The target was release factor glutamine methyltransferase from Bacteroidota.

Target sequence: MQAQSITNKYKQVTTKLLPFYPLAEAQAMARLLIEKTTGIRVHDAISDPKLLLSVSQNMLIDQYVDELKLQKPIQYILGETEFFGIRFKVNPSVLIPRPETEELVNWILSNDKTGFPNVLDIGTGSGCIAIAIANNLPAAKVFAIDISAEAIAIAKENSMNANTSISFAQADILAIPKELKGSPFDIIVSNPPYVRESEKNTMQPNVLNNEPKSALFVSDSNPLVFYTAIAKTAKANLKPNGWVYCEINEALGKETADVFSKMGFTGIEIKKDINGKDRFIRAKLDA

Starting minibinder sequence: SSFYRRPIDEKEVEEVRKAIKKKDPEALPYYEKLVRQLRKARDGEDLGITQEEIDEIFVVLFEFLKKLKSGKDEKIKEILLRHLTRFNNAVKNN

Structure prediction before any mutation:
């Protein structure tokens, strides 16, 4: 009978991943695979060397390592991720929530004076923005739309798992959704597709090959198409003194600001992310 | 915090069944046991399965998975791995 210790498995997995990933990343992935497969943190296994893997756990971890060697995102392999301290189910139908998008949520939360805004999340994906807002502002009335029925299904599951109450609808923002008619909002937020087709060569292969292209890319000839649609929706559906917040392409900040300015929005502000890149915009609809 | 149990895609189950019947029919009873456990977990029922039984399901189904060819059988491999992952999540929490 030969059982493998969690500590030895951690070293083995890290070693197997080194040809494909930097050391710090390989170590982080090894810890995550073991924790999610066993329910035991590697840190805790150091203090208890009798913690062994079952045959099934050992085989499953080995299969996950094989998937990681093919550069499939670990979040899709495990079927989950963490965003804003909340666990989210994900699959290839939705974009994996990005760390910088948490800064967009923080920006909204730090500027809300009411504690109970009406909020619209456009292109909700996994539901990460909508759910993070609802979790931190329980009195908010949160609505979320996405063109993908598969994304809406995942977002609904995530909302139920997080004990949040959110109104979801499948809708195409480019076709001015009927579901929004007569529903004024204090805040409209979106992380829309904004990466130009010509920029795809700057992306990591695991993103390019695995995440939904419709959640990432816009044509080079009309790269601001979603911001134009968001601005039109915001003009029609924001309350006076309401705000629209978006994540943006760092290369197109001025052009994105011009979309909102030409539509009559004021208070336009571009904000940098933690890495010093122009990543977020907000704009106000005056009374 | 409790997690909501999601539905099982019965078309995907049938696709895996057909592939097993064709390429390794002796694995079929183990896949059927896996599916029954997924349905119990979906419904919030106690699984009542031993570690020895869990390991046997994994051994047999991973041997079947090795018989599948990249490209041609890639969808079946993805479905089966998702089912095995879901099963592990269910049993580690019991």
């Amino acid at each position: 009978m030969q059982a493998q210790s969690i500590t030895n498995k951690y070293k083995q997995v890290t070693t197997k991943l080194l040809p494909f990933y930097p050391l710090a990343e390989a170590q982080a992935m090894a810890r995550l695979l073991i924790e999610k497969t066993t329910g035991i943190r590697v840190h805790d296994a150091i203090s208890d060397p009798k913690l062994l893997l079952s045959v099934s756990q050992n085989m499953l971890i080995d299969q996950y390592v094989d998937e990681l060697k093919l550069q499939k995102p670990i979040q899709y392999i495990l079927g989950e991720t963490e965003f804003f301290g909340i666990r989210f189910k994900v699959n290839p139908s939705v974009l994996i929530p990005r760390p910088e998008t948490e800064e967009l949520v923080n920006w909204i939360l730090s500027n809300d004076k009411t504690g109970f805004p009406n909020v619209l999340d456009i292109g909700t994906g996994s539901g990460c923005i909508a759910i993070a807002i609802a979790n931190n502002l329980p009195a908010a009335k949160v609505f979320a739309i996405d063109i993908s029925a598969e994304a809406i299904a995942i977002a609904k599951e995530n909302s139920m798992n997080a004990n949040t109450s959110i109104s979801f609808a499948q809708a195409d923002i480019l076709a001015i959704p009927k579901e929004l008619k007569g529903s004024p909002f204090d805040i409209i937020v979106s992380n829309p597709p904004y990466v130009r087709e010509s920029e795809k060569n700057t992306m990591q292969p695991n993103v390019l090959n695995n995440e939904p292209k419709s959640a990432l890319f816009v044509s080079d000839s009309n790269p601001l198409v979603f911001y134009t649609a968001i601005a039109k929706t915001a003009k029609a559906n924001l309350k006076p003194n309401g705000w629209v917040y978006c994540e943006i392409n760092e290369a197109l900040g001025k052009e994105t600001a011009d979309v909102f300015s030409k539509m009559g929005f004021t208070g336009i502000e571009i904000k940098k992310d933690i890495n010093g890149k122009d990543r977020f915009i907000r704009a106000k609809l005056d009374a | 915090s409790s997690f909501y149990r999601r539905p099982i895609d019965e078309k995907e189950v049938e696709e895996v069944r057909k592939a097993i019947k064709k390429k390794d029919p002796e694995a079929l009873p183990y896949y059927e046991k896996l599916v029954r456990q997924l349905r119990k977990a979906r419904d919030g029922e106690d699984l009542g399965i031993t570690q020895e039984e869990i390991d046997e399901i994994f051994v047999v189904l991973f041997e079947f998975l090795k018989k599948l060819k990249s490209g041609k059988d890639e969808k079946i491999k993805e479905i089966l791995l998702r089912h095995l992952t879901r099963f592990n999540n269910a049993v580690k929490n019991n």

All structures and binding outcomes here were computed predictions, and none was measured.

## Round 1: F3I and L65R

Binder F3, in the N-terminal loop, had no consistent contact with the target, while L65 in helix 3 only grazed target Q63. With both mutated, the design was expected to be a far weaker binder than the starting one, which was kept.

The variant could not be placed reliably on the target. A charged arginine may have been a poor substitute for leucine at the edge of the interface, but its effect could not be separated from that of F3I.

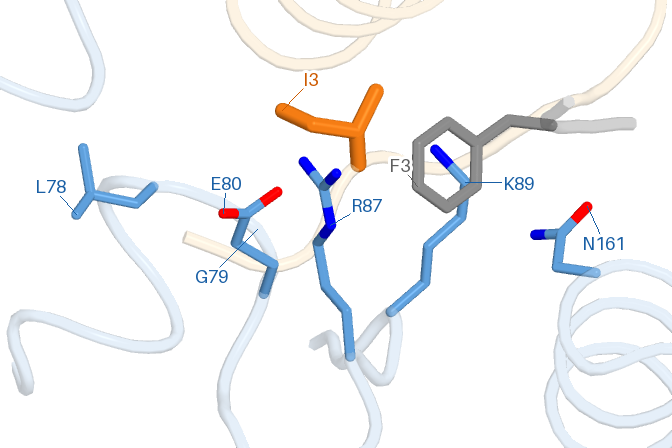
F3I near target E80, R87 and K89, with the variant laid onto the earlier pose, the old side chain in gray, the new one in orange and target residues in blue. Dashes in these pictures mark polar contacts in a single prediction; a bond that most other predictions lack is treated as absent in the text.

## Round 2: I54P and F58G

Both mutations fell in binder helix 3, where I54 brushed target S56 and F58 rested against target S56 and L60. The pair was expected to make a much weaker binder and was dropped.

No dependable binding arrangement emerged. Proline and glycine both tend to destabilize helices, and glycine also removed the ring covering target L60, so either mutation could have been responsible.

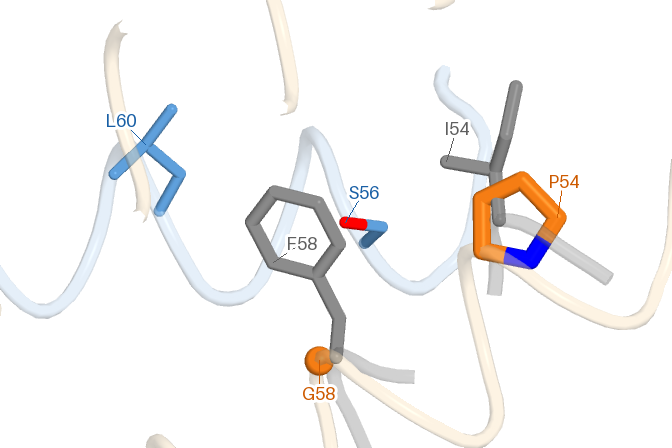
I54P and F58G beside target S56 and L60.

## Round 3: I54Y

Binder I54, with its marginal contact to target S56, was next changed alone to tyrosine. A far weaker binder was expected, and the starting sequence remained the best design so far.

The modelled complex was too uncertain to interpret. The old contact seemed too slight to explain the loss, but the bulky ring may have crowded the interface or disturbed the binder's own packing.

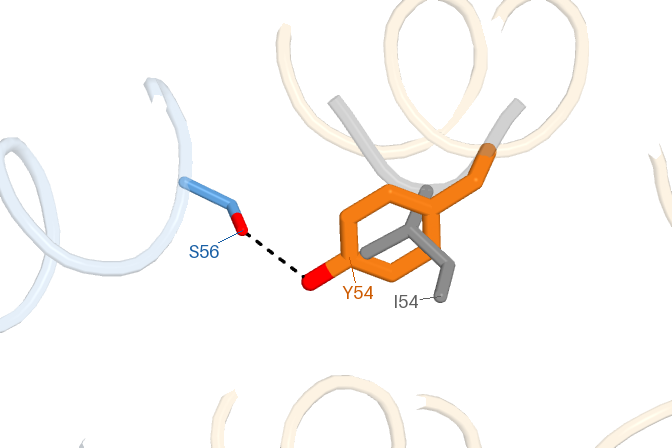
I54Y next to target S56.

## Round 4: V59A

This mutation shortened a valine in binder helix 3 that lightly touched target V55 and M59. The variant was expected to bind about as well as the best design so far and was not adopted.

A59 still grazed target M59. Elsewhere, binder F3 met target K89, binder L81 met target Y64, and binder E74 approached the like-charged target E67. Binder Y4 and Q51 lost their contacts with target M160 and S54, respectively, suggesting that neither contact was essential.

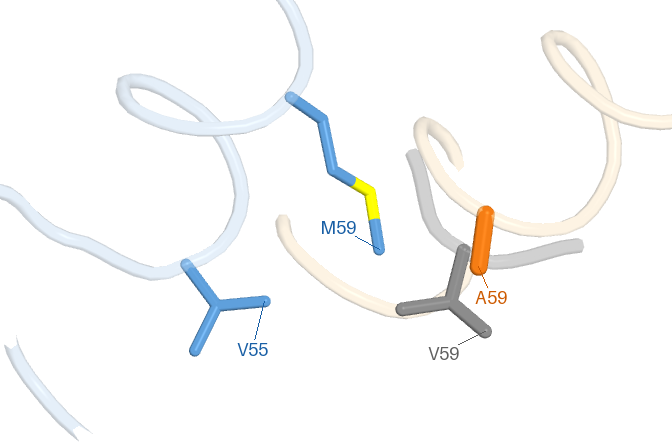
V59A with target V55 and M59.

## Round 5: Y4F

Y4, in the binder's N-terminal loop, lay against target M160, and the mutation removed its hydroxyl group. Predicted binding was essentially unchanged, so tyrosine stayed.

F4 made no lasting target contact, and binder Q51 lost its hydrogen bond to target S54. Binder R6 and V59 gained contacts with target K89 and M59, respectively. Either these changes balanced or each mattered little.

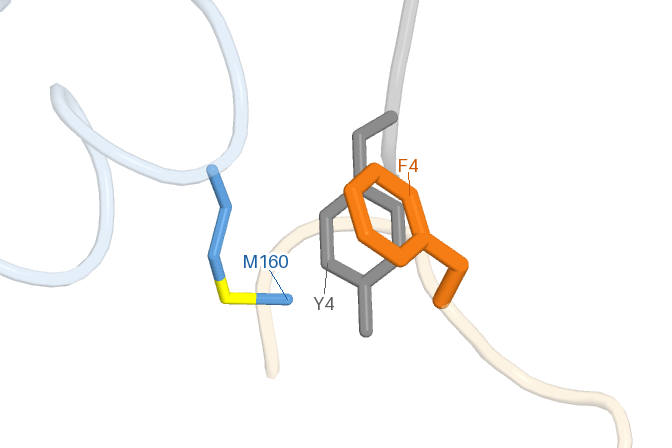
Y4F near target M160, with the old binder laid onto the new pose.

## Round 6: S2A

Binder S2, near the tip of the same loop, had no regular partner on the target. The alanine variant was expected to be neither a stronger nor a weaker binder and was set aside.

A2 also stayed free of the target, although binder V59 settled against target M59. A small change outside the contact surface probably had little to act on.

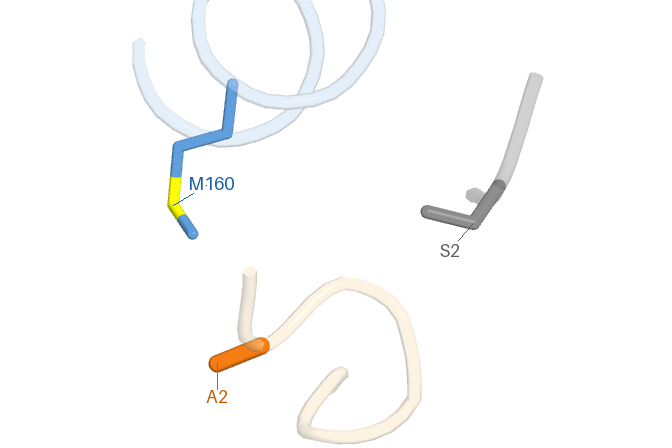
S2A and target M160, with the old binder laid onto the new pose.

## Round 7: F58Q

Glutamine replaced binder F58, the helix 3 ring lying on target S56 and L60. This design was expected to be a much weaker binder than the best design so far and was discarded.

It had no trustworthy position on the target. Because glutamine suits helices well, the likelier cause was the loss of a broad nonpolar surface against target L60.

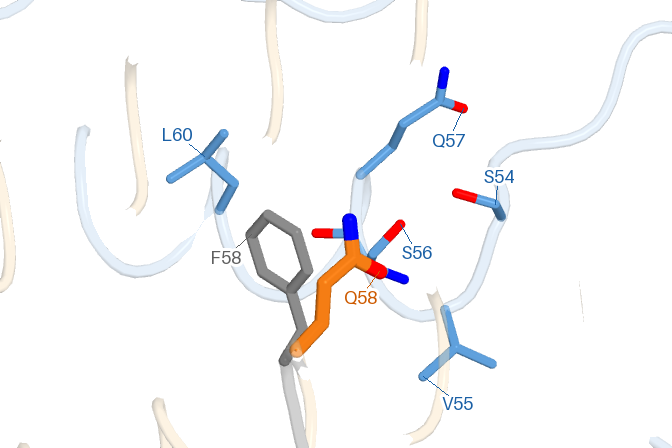
F58Q near target S56, Q57 and L60, with the variant laid onto the earlier pose.

## Round 8: N88L

In binder helix 4, N88 hydrogen-bonded to the backbone of target T37 and leaned on target L60. Leucine here was expected to give a far weaker binder, so asparagine was retained.

The prediction yielded no reliable complex. Leucine is close to asparagine in size, but its side chain cannot form hydrogen bonds. It probably left the target's backbone group without a partner, a cost that extra nonpolar surface did not repay.

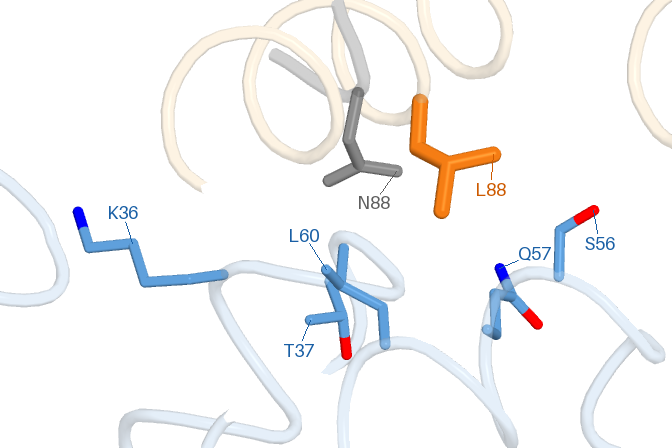
N88L among target K36, T37, Q57 and L60.

## Round 9: F58K

Binder F58, in contact with target S56 and L60, was this time mutated to lysine. The result was expected to be a far weaker binder and was not carried forward.

Its placement on the target was uncertain. Lysine's flexible, charged chain apparently could not stand in for the ring. Taken with glycine and glutamine, it pointed to a need for a large hydrophobic side chain here.

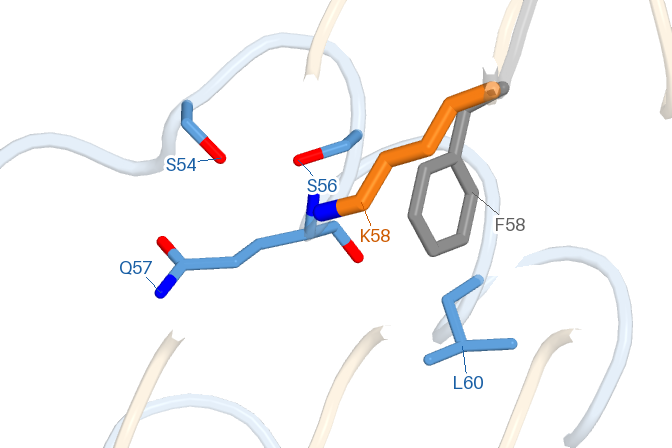
F58K near target S56, Q57 and L60, with the variant laid onto the earlier pose.

## Round 10: D55L

D55 in binder helix 3 sat against target V55 and hydrogen-bonded to both the backbone and side chain of target S56. Changing it to leucine was expected to produce a much weaker binder, leaving the starting design in place.

L55 kept the contact with target V55 but lost the hydrogen bonds. Other shifts, including the loss of contacts from binder Y4 and Q51, largely resembled those tolerated in round 4. The missing bonds to target S56 were therefore the likeliest cause, consistent with aspartate's ability to accept hydrogen bonds at the start of a helix.

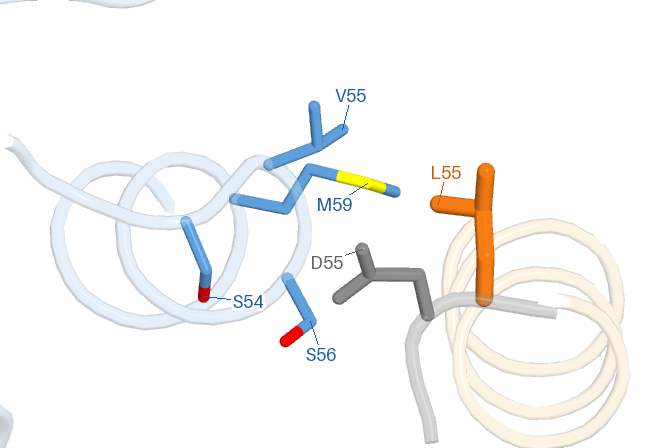
D55L with target S54, V55, S56 and M59.

## Round 11: R6H and K92I

Binder loop residue R6 rested on target E157, while K92 in helix 4 hydrogen-bonded to the backbone of target K36. The double mutant was expected to be a stronger binder and became the best design so far.

H6 formed a hydrogen bond to target K89, and I92 lay against target T38. Histidine may have suited the neighborhood of a lysine better than positively charged arginine did, while isoleucine offered nonpolar contact. Neither mutation was tested alone, so neither could take the credit.

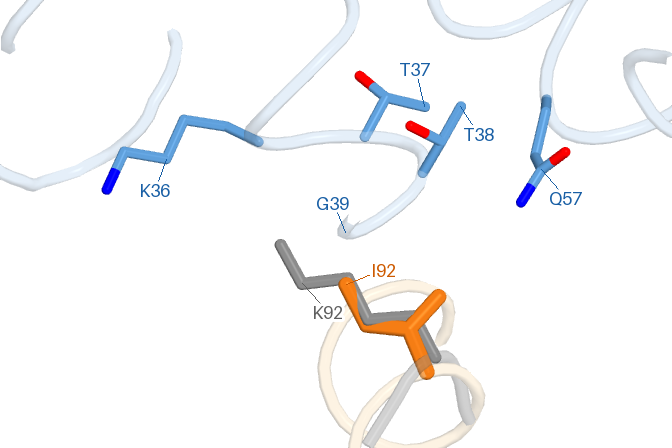
K92I beside target K36, T37 and T38.

## Round 12: L81F and I92M

In helix 4 of the updated binder, L81 touched target Q63 and I92 touched target T38. Mutating both left expected binding about level with the best design so far, and neither change was kept.

F81 spread across target L60, Q63, Y64 and E67, and M92 reached target K36, T38 and G39. Binder F3 also met target E80 and F88, and binder Y4 hydrogen-bonded to target R87. The contacts did not explain why this wider footprint brought no gain.

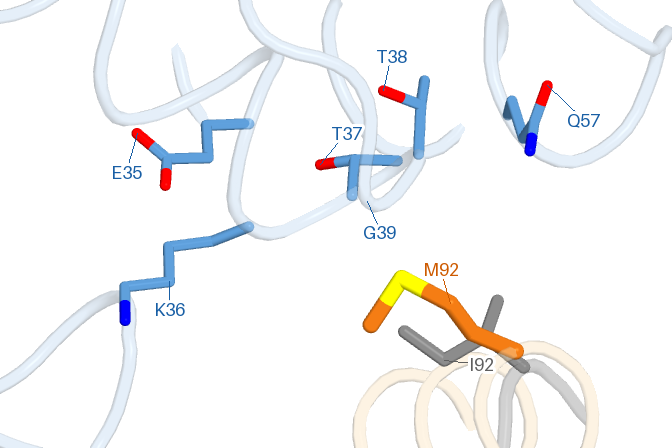
I92M beside target K36, T38 and G39.

## Round 13: R82H

R82 in binder helix 4 had made no persistent contact with the target. With histidine there, a stronger binder was expected, and R82H joined R6H and K92I in the best design so far.

H82 hydrogen-bonded to the backbone of target Y76 and nestled against target G79. The compact ring probably fitted the backbone exposed around this glycine better than a long, mobile arginine. The binder's loop may also have contributed, as F3 gained contacts with target E80 and F88, and H6 a hydrogen bond to target N161.

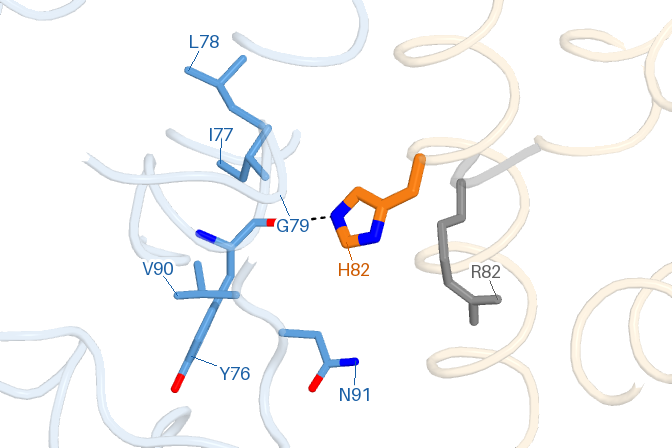
R82H with target Y76, I77, L78 and G79.

## Round 14: F62L

Binder F62, in helix 3, lay across target M59, L60 and Q63. The leucine variant was expected to be a stronger binder than the best design so far and replaced it.

L62 kept target M59 and Q63 but no longer reached L60. Binder L65 closed onto target Q63, and binder K77 formed a salt bridge with target E67, while binder P7 and I92 lost touch with target M160 and T38, respectively. The smaller side chain may have let the binder's helices seat better against the target helix.

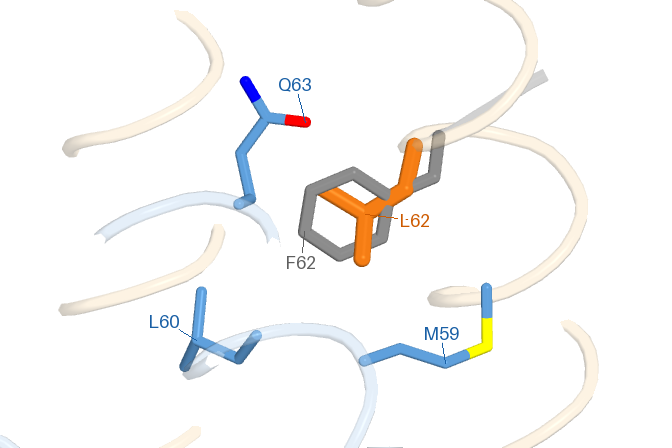
F62L facing target M59, L60 and Q63.

## Round 15: L65I

Binder L65 in helix 3, now resting on target Q63, was exchanged for its isomer isoleucine. The variant was expected to be a comparable binder, and leucine was kept.

I65 only skimmed target Q63, while binder S1 gained a hydrogen bond to target E80. The position seemed to tolerate a change of shape when size and nonpolar character were preserved.

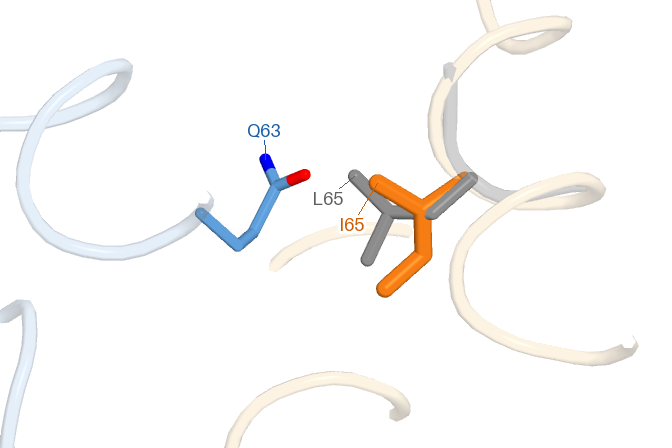
L65I next to target Q63.

## The final design and what the predictions favored

The best design overall came from round 14 and carried R6H, F62L, R82H and K92I. It was expected to be a far stronger binder than the starting design, and its interface was predicted with confidence.

Final sequence: SSFYRHPIDEKEVEEVRKAIKKKDPEALPYYEKLVRQLRKARDGEDLGITQEEIDEIFVVLLEFLKKLKSGKDEKIKEILLHHLTRFNNAVINN

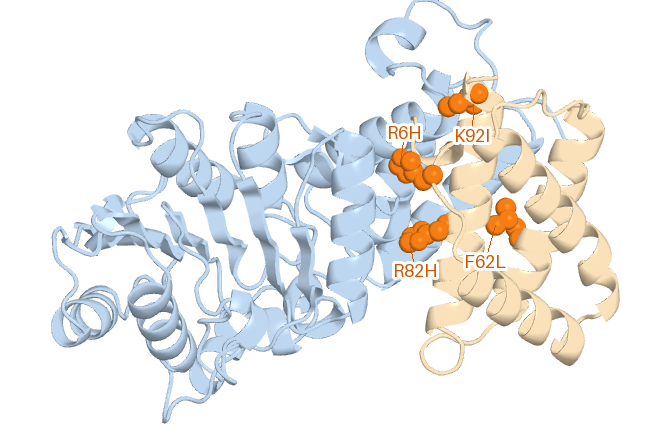
The whole final complex, with the target in pale blue, the binder in pale orange and side chains that differ from the start as orange spheres.

The predictions favored a hydrophobic patch against the target helix bearing M59, L60 and Q63. On the binder, this meant a large nonpolar ring at 58 and leucine rather than phenylalanine at 62, supported by the more tolerant V59, L65 and L81.

Around that patch, they favored compact polar side chains able to bond to the target's backbone: binder D55 to target S56, binder N88 to target T37, and binder H82 to target Y76. Binder T85 bonded to target Y64 and binder K77 paired with target E67, though neither was mutated. Binder H6 and I92 were favored as a pair, but only H6 kept its hold in the final model, through target E157 and N161.

The changes to avoid in the binder were leucine at 55 or 88, a polar or charged residue at 58, and tyrosine at 54, along with the pairs I54P with F58G and F3I with L65R. Simply widening the contact at 81 and 92 brought no predicted benefit.